Antibody Fv variants against toxin RelG

The target was toxin RelG from Streptomycetaceae: MKYAFRFTTAAQRQLRTISRPDAMRILTALTALGDDPYRQDADVKKLTGPSGLYRLRVGSYRIAYQINDGELLILVVKVGDRRDVYRNL

The starting VH and VL, each numbered sequentially: VH: EVQLVQSGAEVKKPGSSVKVSCKASGGIFSDYFYSWVRQAPGQGLEWMGVIAASSGLTNYAQKFQGRVTITADESTSTAYMELSSLRSEDTAVYYCARHYINLDDGLYIAYWGQGTLVTVSS VL: NFMLTQPHSVSESPGKTVTISCTRSSGSIGRSIVQWYQQRPGSAPTTVIYDDSKRFSGVPDRFSGSIDSSSNSASLTISGLKTEDEADYYCQSSDNTLDYEVFGGGTKLTVL

In silico complex, binder last:
């Protein structure tokens, strides 16, 4: 099954702060993630905590997403640079 | 300065419902996750559930599944927790909490609201 | 599911050091990421330690957190105790295989 992806309004705003080439790398990686959003590799991790949140790593960027199996949807809720992670406390 | 300001104390009868509000300031509301945690008198902390403010998607503790509804309203920067079919053992202080998100590790509670006492008595 | 066990109470004199333990009942503490909260009487909890050992903003450096894999536990250590440290302390954890949070039962710290 192939998952589509969508961005929340917050995640879209965050993506717009990123350079066009890096944003395209993120979109390409999300398209590939659609083949298996539960895959276990160096770039995909289930985050600790109660949210059911997963993280995709793309270079220095981190993409947090939720999975809706009923709709075959990857919902991106946050996009951030590794170096900026603590600014969102 | 992050602030989570909750609605005032409530007295409820068994079988009724309560809806507690949590108005957040400091940052963009939809950037965060909000949990609800309760504390019965003389007891410890008990997690109830979480909402992603951006998506509205929730996850509830199994104990509360079917009785709790957590919602978020971006236009008012407010999270809500509604608990139905109230019993005397639901008497507690109800806290909202905002998560810090470490994208390499996970979600952690960073800020707490002041708490809302809900008393369920006949 | 797992439990986090804390001592019910600890006490120590001003200026001394106290350690509050938090033991995980099943599964490895290494799969957990542990937080610590302080709750003064009549007040909401406040975050003291996150990510096992990192102090939250404004928390004095006399507070420290650690993990001990051999005892399957986390610890909160408070050195140079002050009377203002008298509070309840809760550990909390989850791991990457679970979608819920677990709190310890809480420890009452008395500063005599």
């Amino acid at each position: 099954m192939k998952y589509a992806f969508r961005f929340t309004t917050a995640a879209q705003r965050q993506l717009r702060t990123i350079s066009r080439p890096d944003a395209m790398r993120i979109l390409t990686a999300l398209t590939a993630l659609g083949d298996d959003p539960y895959r276990q590799d160096a770039d995909v991790k289930k985050l600790t905590g109660p949210s059911g949140l997963y993280r995709l790593r793309v270079g220095s960027y981190r993409i947090a997403y939720q999975i809706n199996d009923g709709e075959l949807l990857i919902l991106v809720v946050k996009v951030g640079d590794r170096r900026d992670v603590y600014r969102n406390l | 300065e992050v602030q989570l300001v909750q609605s005032g104390a409530e007295v409820k009868k068994p079988g009724s419902s309560v809806k507690v509000s949590c108005k957040a300031s400091g940052g963009i509301f939809s950037d965060y996750f909000y949990s609800w945690v309760r504390q019965a008198p003389g007891q410890g902390l008990e997690w109830m559930g979480v909402i992603a403010a951006s998506s509205g998607l929730t996850n509830y503790a199994q104990k509360f599944q079917g009785r709790v509804t957590i919602t978020a309203d971006e236009s008012t920067s407010t999270a809500y927790m509604e608990l139905s079919s109230l019993r005397s053992e639901d008497t507690a202080v109800y806290y909202c909490a905002r998560h810090y998100i470490n994208l390499d590790d996970g979600l952690y509670i960073a800020y707490w609201g002041q708490g809302t006492l809900v008393t369920v008595s006949s | 599911n797992f439990m986090l066990t804390q001592p019910h109470s600890v006490s120590e004199s001003p200026g001394k050091t106290v350690t509050i333990s938090c033991t995980r009942s099943s599964g490895s503490i290494g799969r957990s990421i542990v937080q610590w909260y302080q709750q003064r009487p009549g007040s909401a909890p406040t975050t003291v330690i996150y990510d096992d050992s990192k102090r939250f903003s404004g928390v004095p450096d006399r507070f420290s957190g650690s993990i001990d894999s051999s005892s399957n536990s986390a610890s909160l250590t408070i050195s140079g105790l002050k009377t203002e440290d008298e509070a309840d302390y809760y550990c909390q954890s989850s791991d990457n295989t679970l979608d819920y949070e677990v709190f310890g039962g809480g420890t009452k710290l008395t500063v005599l």

All structures and effects on binding were computed rather than measured.

Variant 1. Changing VH phenylalanine 33 to histidine and VH leucine 57 to isoleucine was predicted to be severely damaging. VH Phe33 had rested against target Ser51, Leu53 and Val77, and VH Leu57 against target Gln66. The variant could not be placed reliably, although a smaller, more polar ring plausibly suited that largely hydrophobic patch less well.

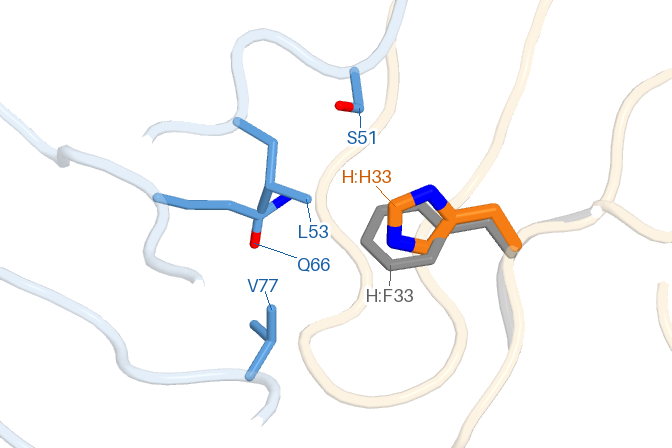
VH phenylalanine 33 to histidine, laid onto the earlier pose, with the old side chain gray, the new one orange and target Ser51, Leu53, Gln66 and Val77 blue. These views use one predicted model apiece and draw its polar contacts as dashes; the text follows the consensus of the predictions, so the two can differ.

Variant 2. VL tyrosine 100 to glutamate with VL glutamate 101 to tryptophan was superior by the score and became the running best. VL position 100 only grazed target Pro50 either way, while VL Trp101 extended its position's packing from target Pro50 to Gly49. A broad ring may suit this glycine-proline loop, but neither substitution was tested alone.

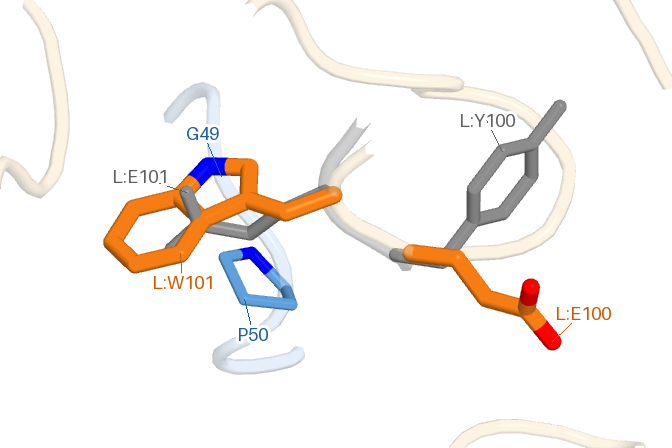
VL tyrosine 100 to glutamate and glutamate 101 to tryptophan, beside target Gly49 and Pro50.

Variant 3. Together, VH aspartate 31 to tyrosine and VH aspartate 104 to glutamate were predicted to impair binding greatly. The aspartates had formed salt bridges with target Arg13 and Arg62, respectively. One substitution removed a charge and the other lengthened its reach, but no dependable structure emerged to show which mattered.

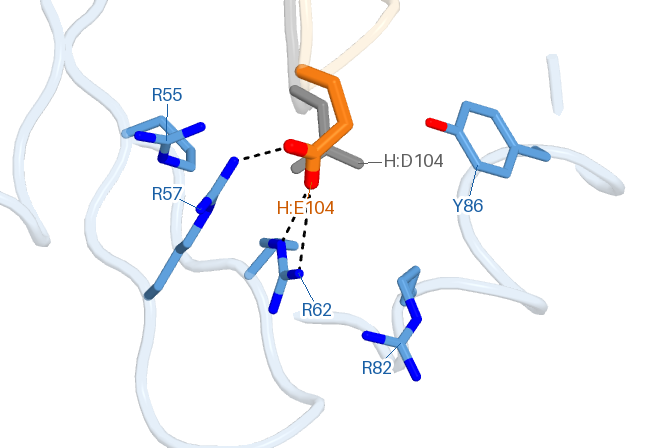
VH aspartate 104 to glutamate, with target Arg55, Arg57, Arg62, Arg82 and Tyr86.

Variant 4. VH isoleucine 28 to leucine and VH asparagine 59 to arginine were predicted to be tolerated, leaving the running best unchanged. VH Leu28 kept little of the contact with target Arg13. VH Arg59 lay against target Ser51, replacing a hydrogen bond to the target Pro50 backbone. Neither original contact appeared essential.

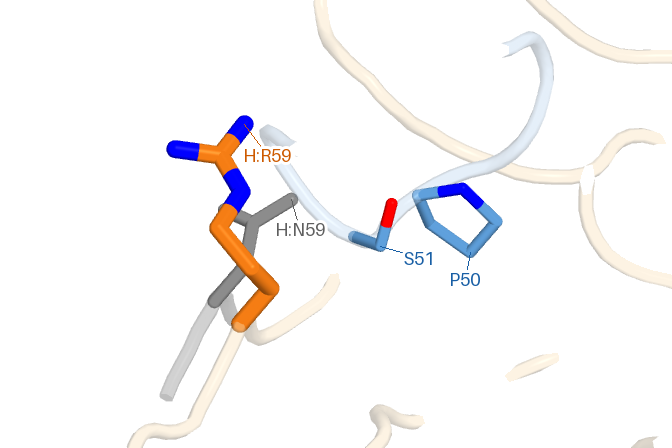
VH asparagine 59 to arginine, near target Pro50 and Ser51.

Variant 5. VH tyrosine 100 to threonine plus VH asparagine 102 to valine scored about level and was not kept. VH Thr100 largely lost the ring's packing against target Asn88 and Leu89, and VH position 102 stayed peripheral. New contacts from VH Ile101 to target Leu53 and Lys78 may have offset losses here and at target Thr48 and Gly49.

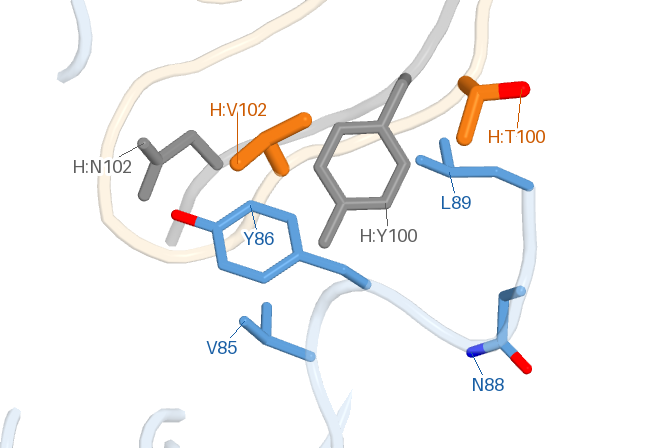
VH tyrosine 100 to threonine and asparagine 102 to valine, with target Val85, Tyr86, Asn88 and Leu89.

Variant 6. Changing VH serine 54 to valine and VH leucine 57 to isoleucine was predicted to improve binding, and both were carried forward. VH Val54 still met target Thr8, now with a more hydrophobic surface, while VH Ile57 only brushed target Gln66. Elsewhere, VH Leu103 reached target Gly80 and VH Leu107 lost a backbone hydrogen bond to target Thr48. These contacts did not clearly explain the gain.

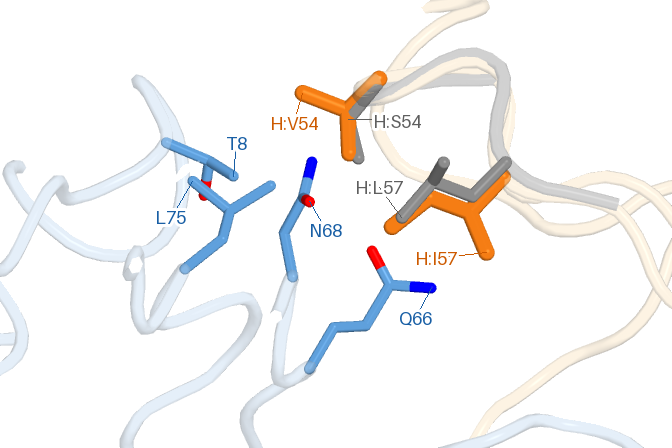
VH serine 54 to valine and leucine 57 to isoleucine, with the old binder laid onto the new pose near target Thr8, Gln66, Asn68 and Leu75.

Variant 7. VH phenylalanine 33 to aspartate, with VH isoleucine 57 back to leucine, was far inferior by the score. A hydrogen bond from VH Asp33 to target Ser51 replaced aromatic packing against target Ser51 and Leu53, and VH Leu103 lost contact with target Lys78 and Gly80. VH Leu57 regained target Gln66. Since the starting design had accommodated that leucine, the missing ring was the likelier cause.

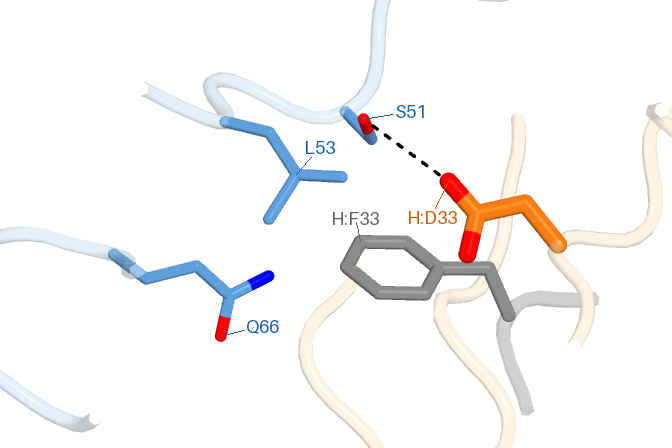
VH phenylalanine 33 to aspartate, beside target Ser51, Leu53 and Gln66.

Variant 8. VH serine 55 to proline and VH leucine 103 to phenylalanine were predicted to be highly damaging. VH Pro55 touched target Thr8 but lost serine's hydrogen bond to target Gln66. VH Phe103 kept target Arg62 and Lys78 and spread onto Arg55, Ala64 and Val85. The lost bond, a constrained loop or crowding by the ring may have outweighed this wider contact.

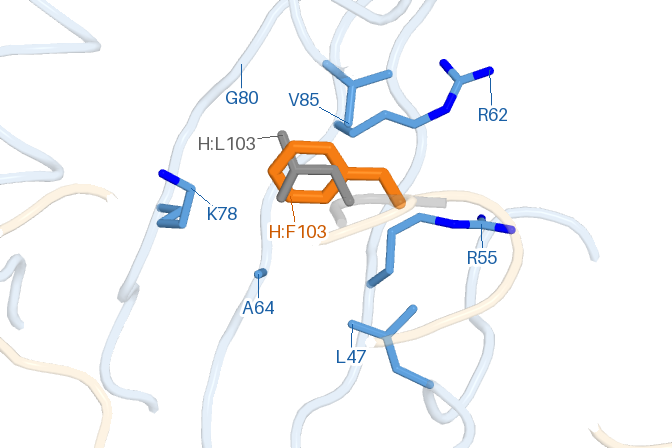
VH leucine 103 to phenylalanine, among target Arg55, Arg62, Ala64, Lys78 and Val85.

Variant 9. The pairing of VH tyrosine 100 to asparagine and VH aspartate 105 to asparagine was predicted to be advantageous and became the running best. VH Asn100 made no persistent contact where tyrosine had met target Asn88, and VH Asn105 kept only part of the backbone hydrogen bonding to target Thr48. The benefit may have been indirect, as VH Asp31, Phe33 and Ile57 gained packing against target Ala10, Gln66 and Asn68, respectively.

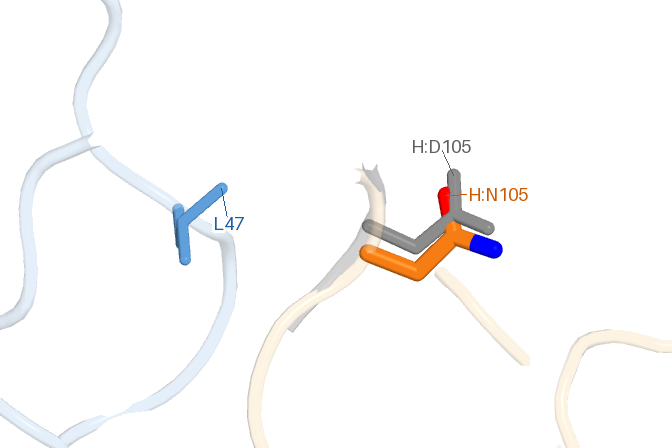
VH aspartate 105 to asparagine, near target Leu47.

Variant 10. With VH aspartate 104 to tryptophan and VL asparagine 96 to tyrosine, predicted binding was greatly impaired. VH Trp104 lay against target Arg62, Arg82 and Val85 but gave up the salt bridge to Arg62 and the backbone hydrogen bond to target Lys45. VL Tyr96 lost asparagine's contacts with target Thr48 and Gly49. Bulk apparently could not replace these polar interactions.

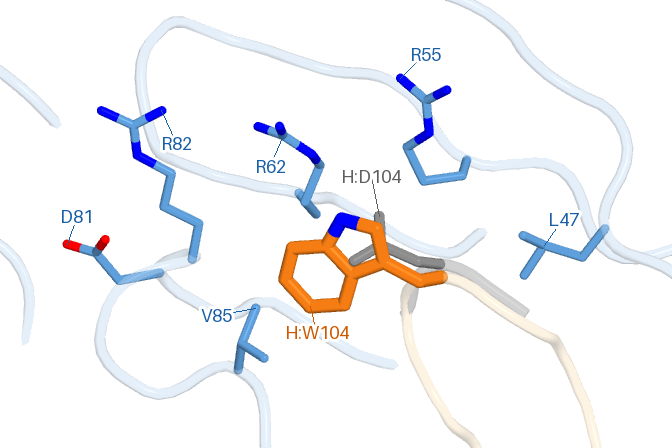
VH aspartate 104 to tryptophan, with target Arg55, Arg62, Arg82 and Val85.

Variant 11. The single substitution VH valine 54 to alanine was superior by the score and was kept. VH Ala54 left target Thr8, stayed against target Leu75 and hydrogen-bonded through its backbone to target Arg6. VH Ile57 also settled onto target Gln66. The smaller side chain probably let the loop sit closer to the target's strands.

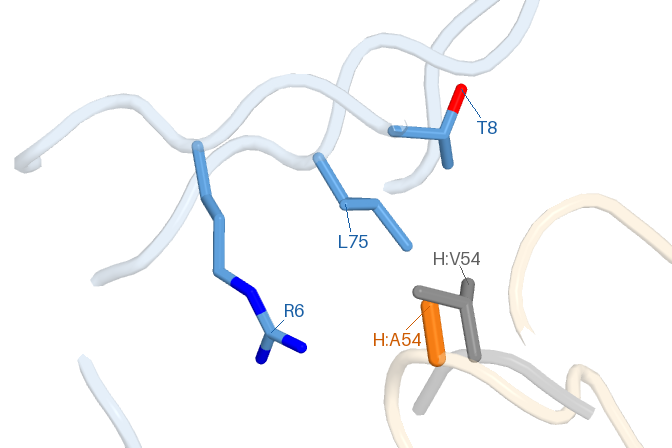
VH valine 54 to alanine, beside target Arg6, Thr8 and Leu75.

Variant 12. VL asparagine 96 to leucine and VL glutamate 100 to phenylalanine were predicted to impair binding. VL Leu96 still touched target Thr48 but lacked the amide for hydrogen bonding to the target Gly49 backbone. VL position 100 remained marginal to target Pro50, so the lost bond was the more visible explanation.

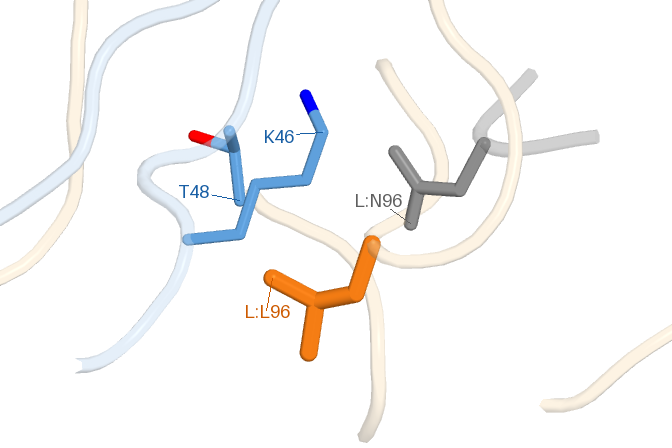
VL asparagine 96 to leucine, with the old binder laid onto the new pose near target Lys46 and Thr48.

Variant 13. On its own, VH aspartate 31 to histidine was predicted to be damaging. Histidine kept the packing against target Ala10 but lost the hydrogen bonds to the backbone of target Thr9 and Ala10. VH Ile28, Ala54 and Ile57 also lost contacts, suggesting that the short carboxylate had helped position both loops.

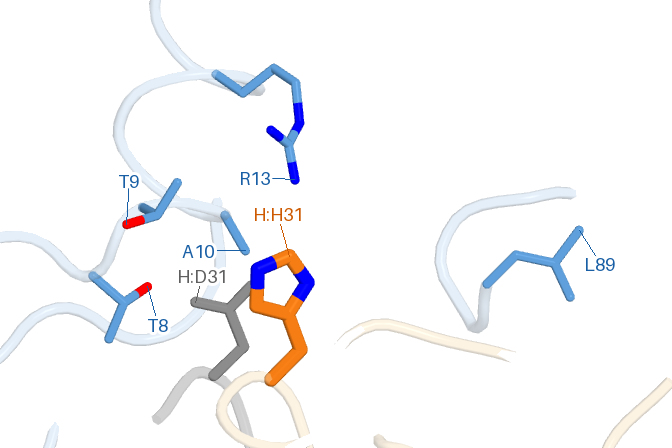
VH aspartate 31 to histidine, with target Thr8, Thr9, Ala10 and Arg13.

Variant 14. Combining VH aspartate 31 to valine with VL glutamate 100 to leucine gave a far inferior score. Like histidine, VH Val31 touched target Ala10 without aspartate's hydrogen bonds, while VL Leu100 hardly reached target Pro50. The contacts did not explain why this loss was larger.

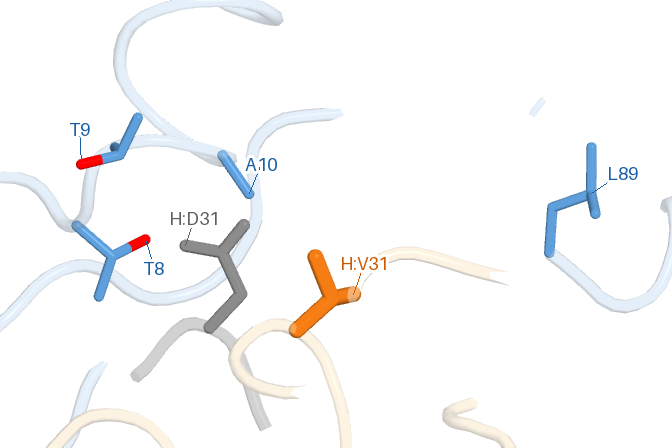
VH aspartate 31 to valine, near target Thr8, Thr9, Ala10 and Leu89.

Variant 15. VH aspartate 104 to serine with VL aspartate 99 to isoleucine was predicted to impair binding severely. VH Ser104 retained its backbone hydrogen bond to target Lys45 but lost the salt bridge to target Arg62. VL Ile99 lost the bridge to target Lys46 and most contact with target Pro50. Removing both charge pairs probably caused the decline, though their shares could not be separated.

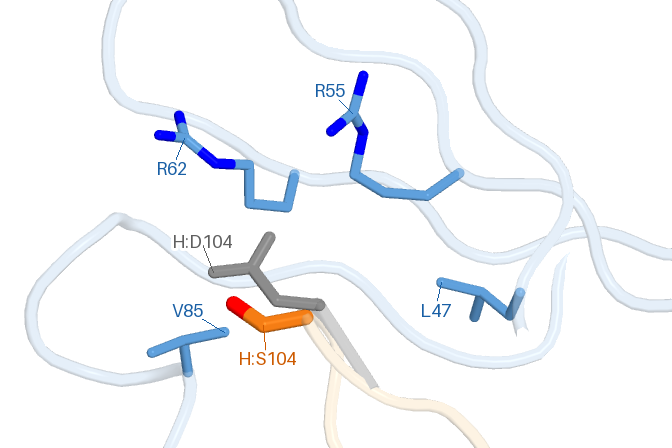
VH aspartate 104 to serine, among target Leu47, Arg55, Arg62 and Val85.

Variant 16. VH asparagine 105 to glutamate plus VL tryptophan 101 to valine was inferior by the score. VH Glu105 gained a salt bridge to target Lys45, while VL Val101 kept target Pro50 but no longer covered Gly49. VH Asp31 traded its bonds to target Thr9 and Ala10 for a salt bridge to target Arg13. The added charge pairs apparently did not repay these losses.

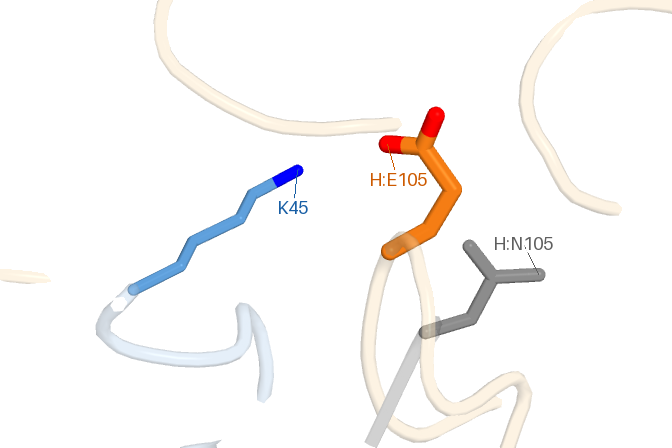
VH asparagine 105 to glutamate, beside target Lys45.

Variant 11 was the best overall, far superior to the start by the score and with a confidently predicted interface. It carried VH Ala54, Ile57, Asn100 and Asn105 with VL Glu100 and Trp101.

Its sequence: VH: EVQLVQSGAEVKKPGSSVKVSCKASGGIFSDYFYSWVRQAPGQGLEWMGVIAAASGITNYAQKFQGRVTITADESTSTAYMELSSLRSEDTAVYYCARHNINLDNGLYIAYWGQGTLVTVSS VL: NFMLTQPHSVSESPGKTVTISCTRSSGSIGRSIVQWYQQRPGSAPTTVIYDDSKRFSGVPDRFSGSIDSSSNSASLTISGLKTEDEADYYCQSSDNTLDEWVFGGGTKLTVL

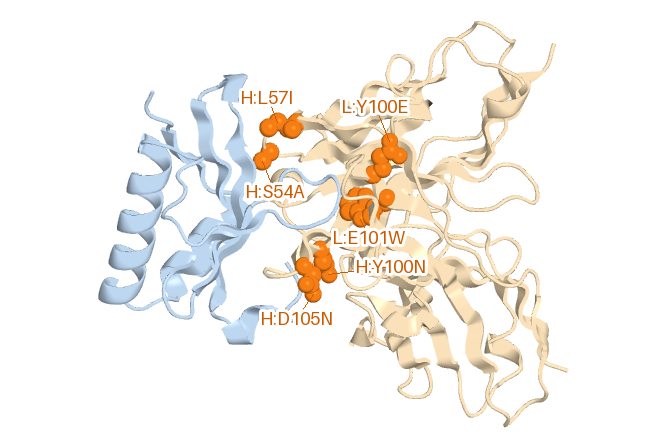
The final complex, with the target pale blue, the binder pale orange and side chains that differ from the start as orange spheres.

Overall, the predictions favored short polar side chains at the anchor points: VH Asp104 against target Arg62, VL Asp99 against target Lys46, VL Asn96 at the target Gly49 backbone, and VH Asp31 at the backbone of target Thr9 and Ala10. Of these, only VH Asp31 was tested alone.

For packing, they favored aromatic VH Phe33 over target Ser51 and Leu53, and VL Trp101 over target Gly49 and Pro50, with aliphatic VH Ile101 and Leu103 around target Lys78. Near target Leu75, alanine was preferred to valine at VH position 54, while VH Ser55 supplied a hydrogen bond to target Gln66. VH position 100 needed no ring, and VH position 105 no charge.

Variants were disfavored when they put polar residues at VH position 33, replaced the anchoring aspartates or asparagine, or combined VH Pro55 with Phe103. Neither extra bulk nor an added salt bridge reliably improved predicted binding when existing interactions were lost.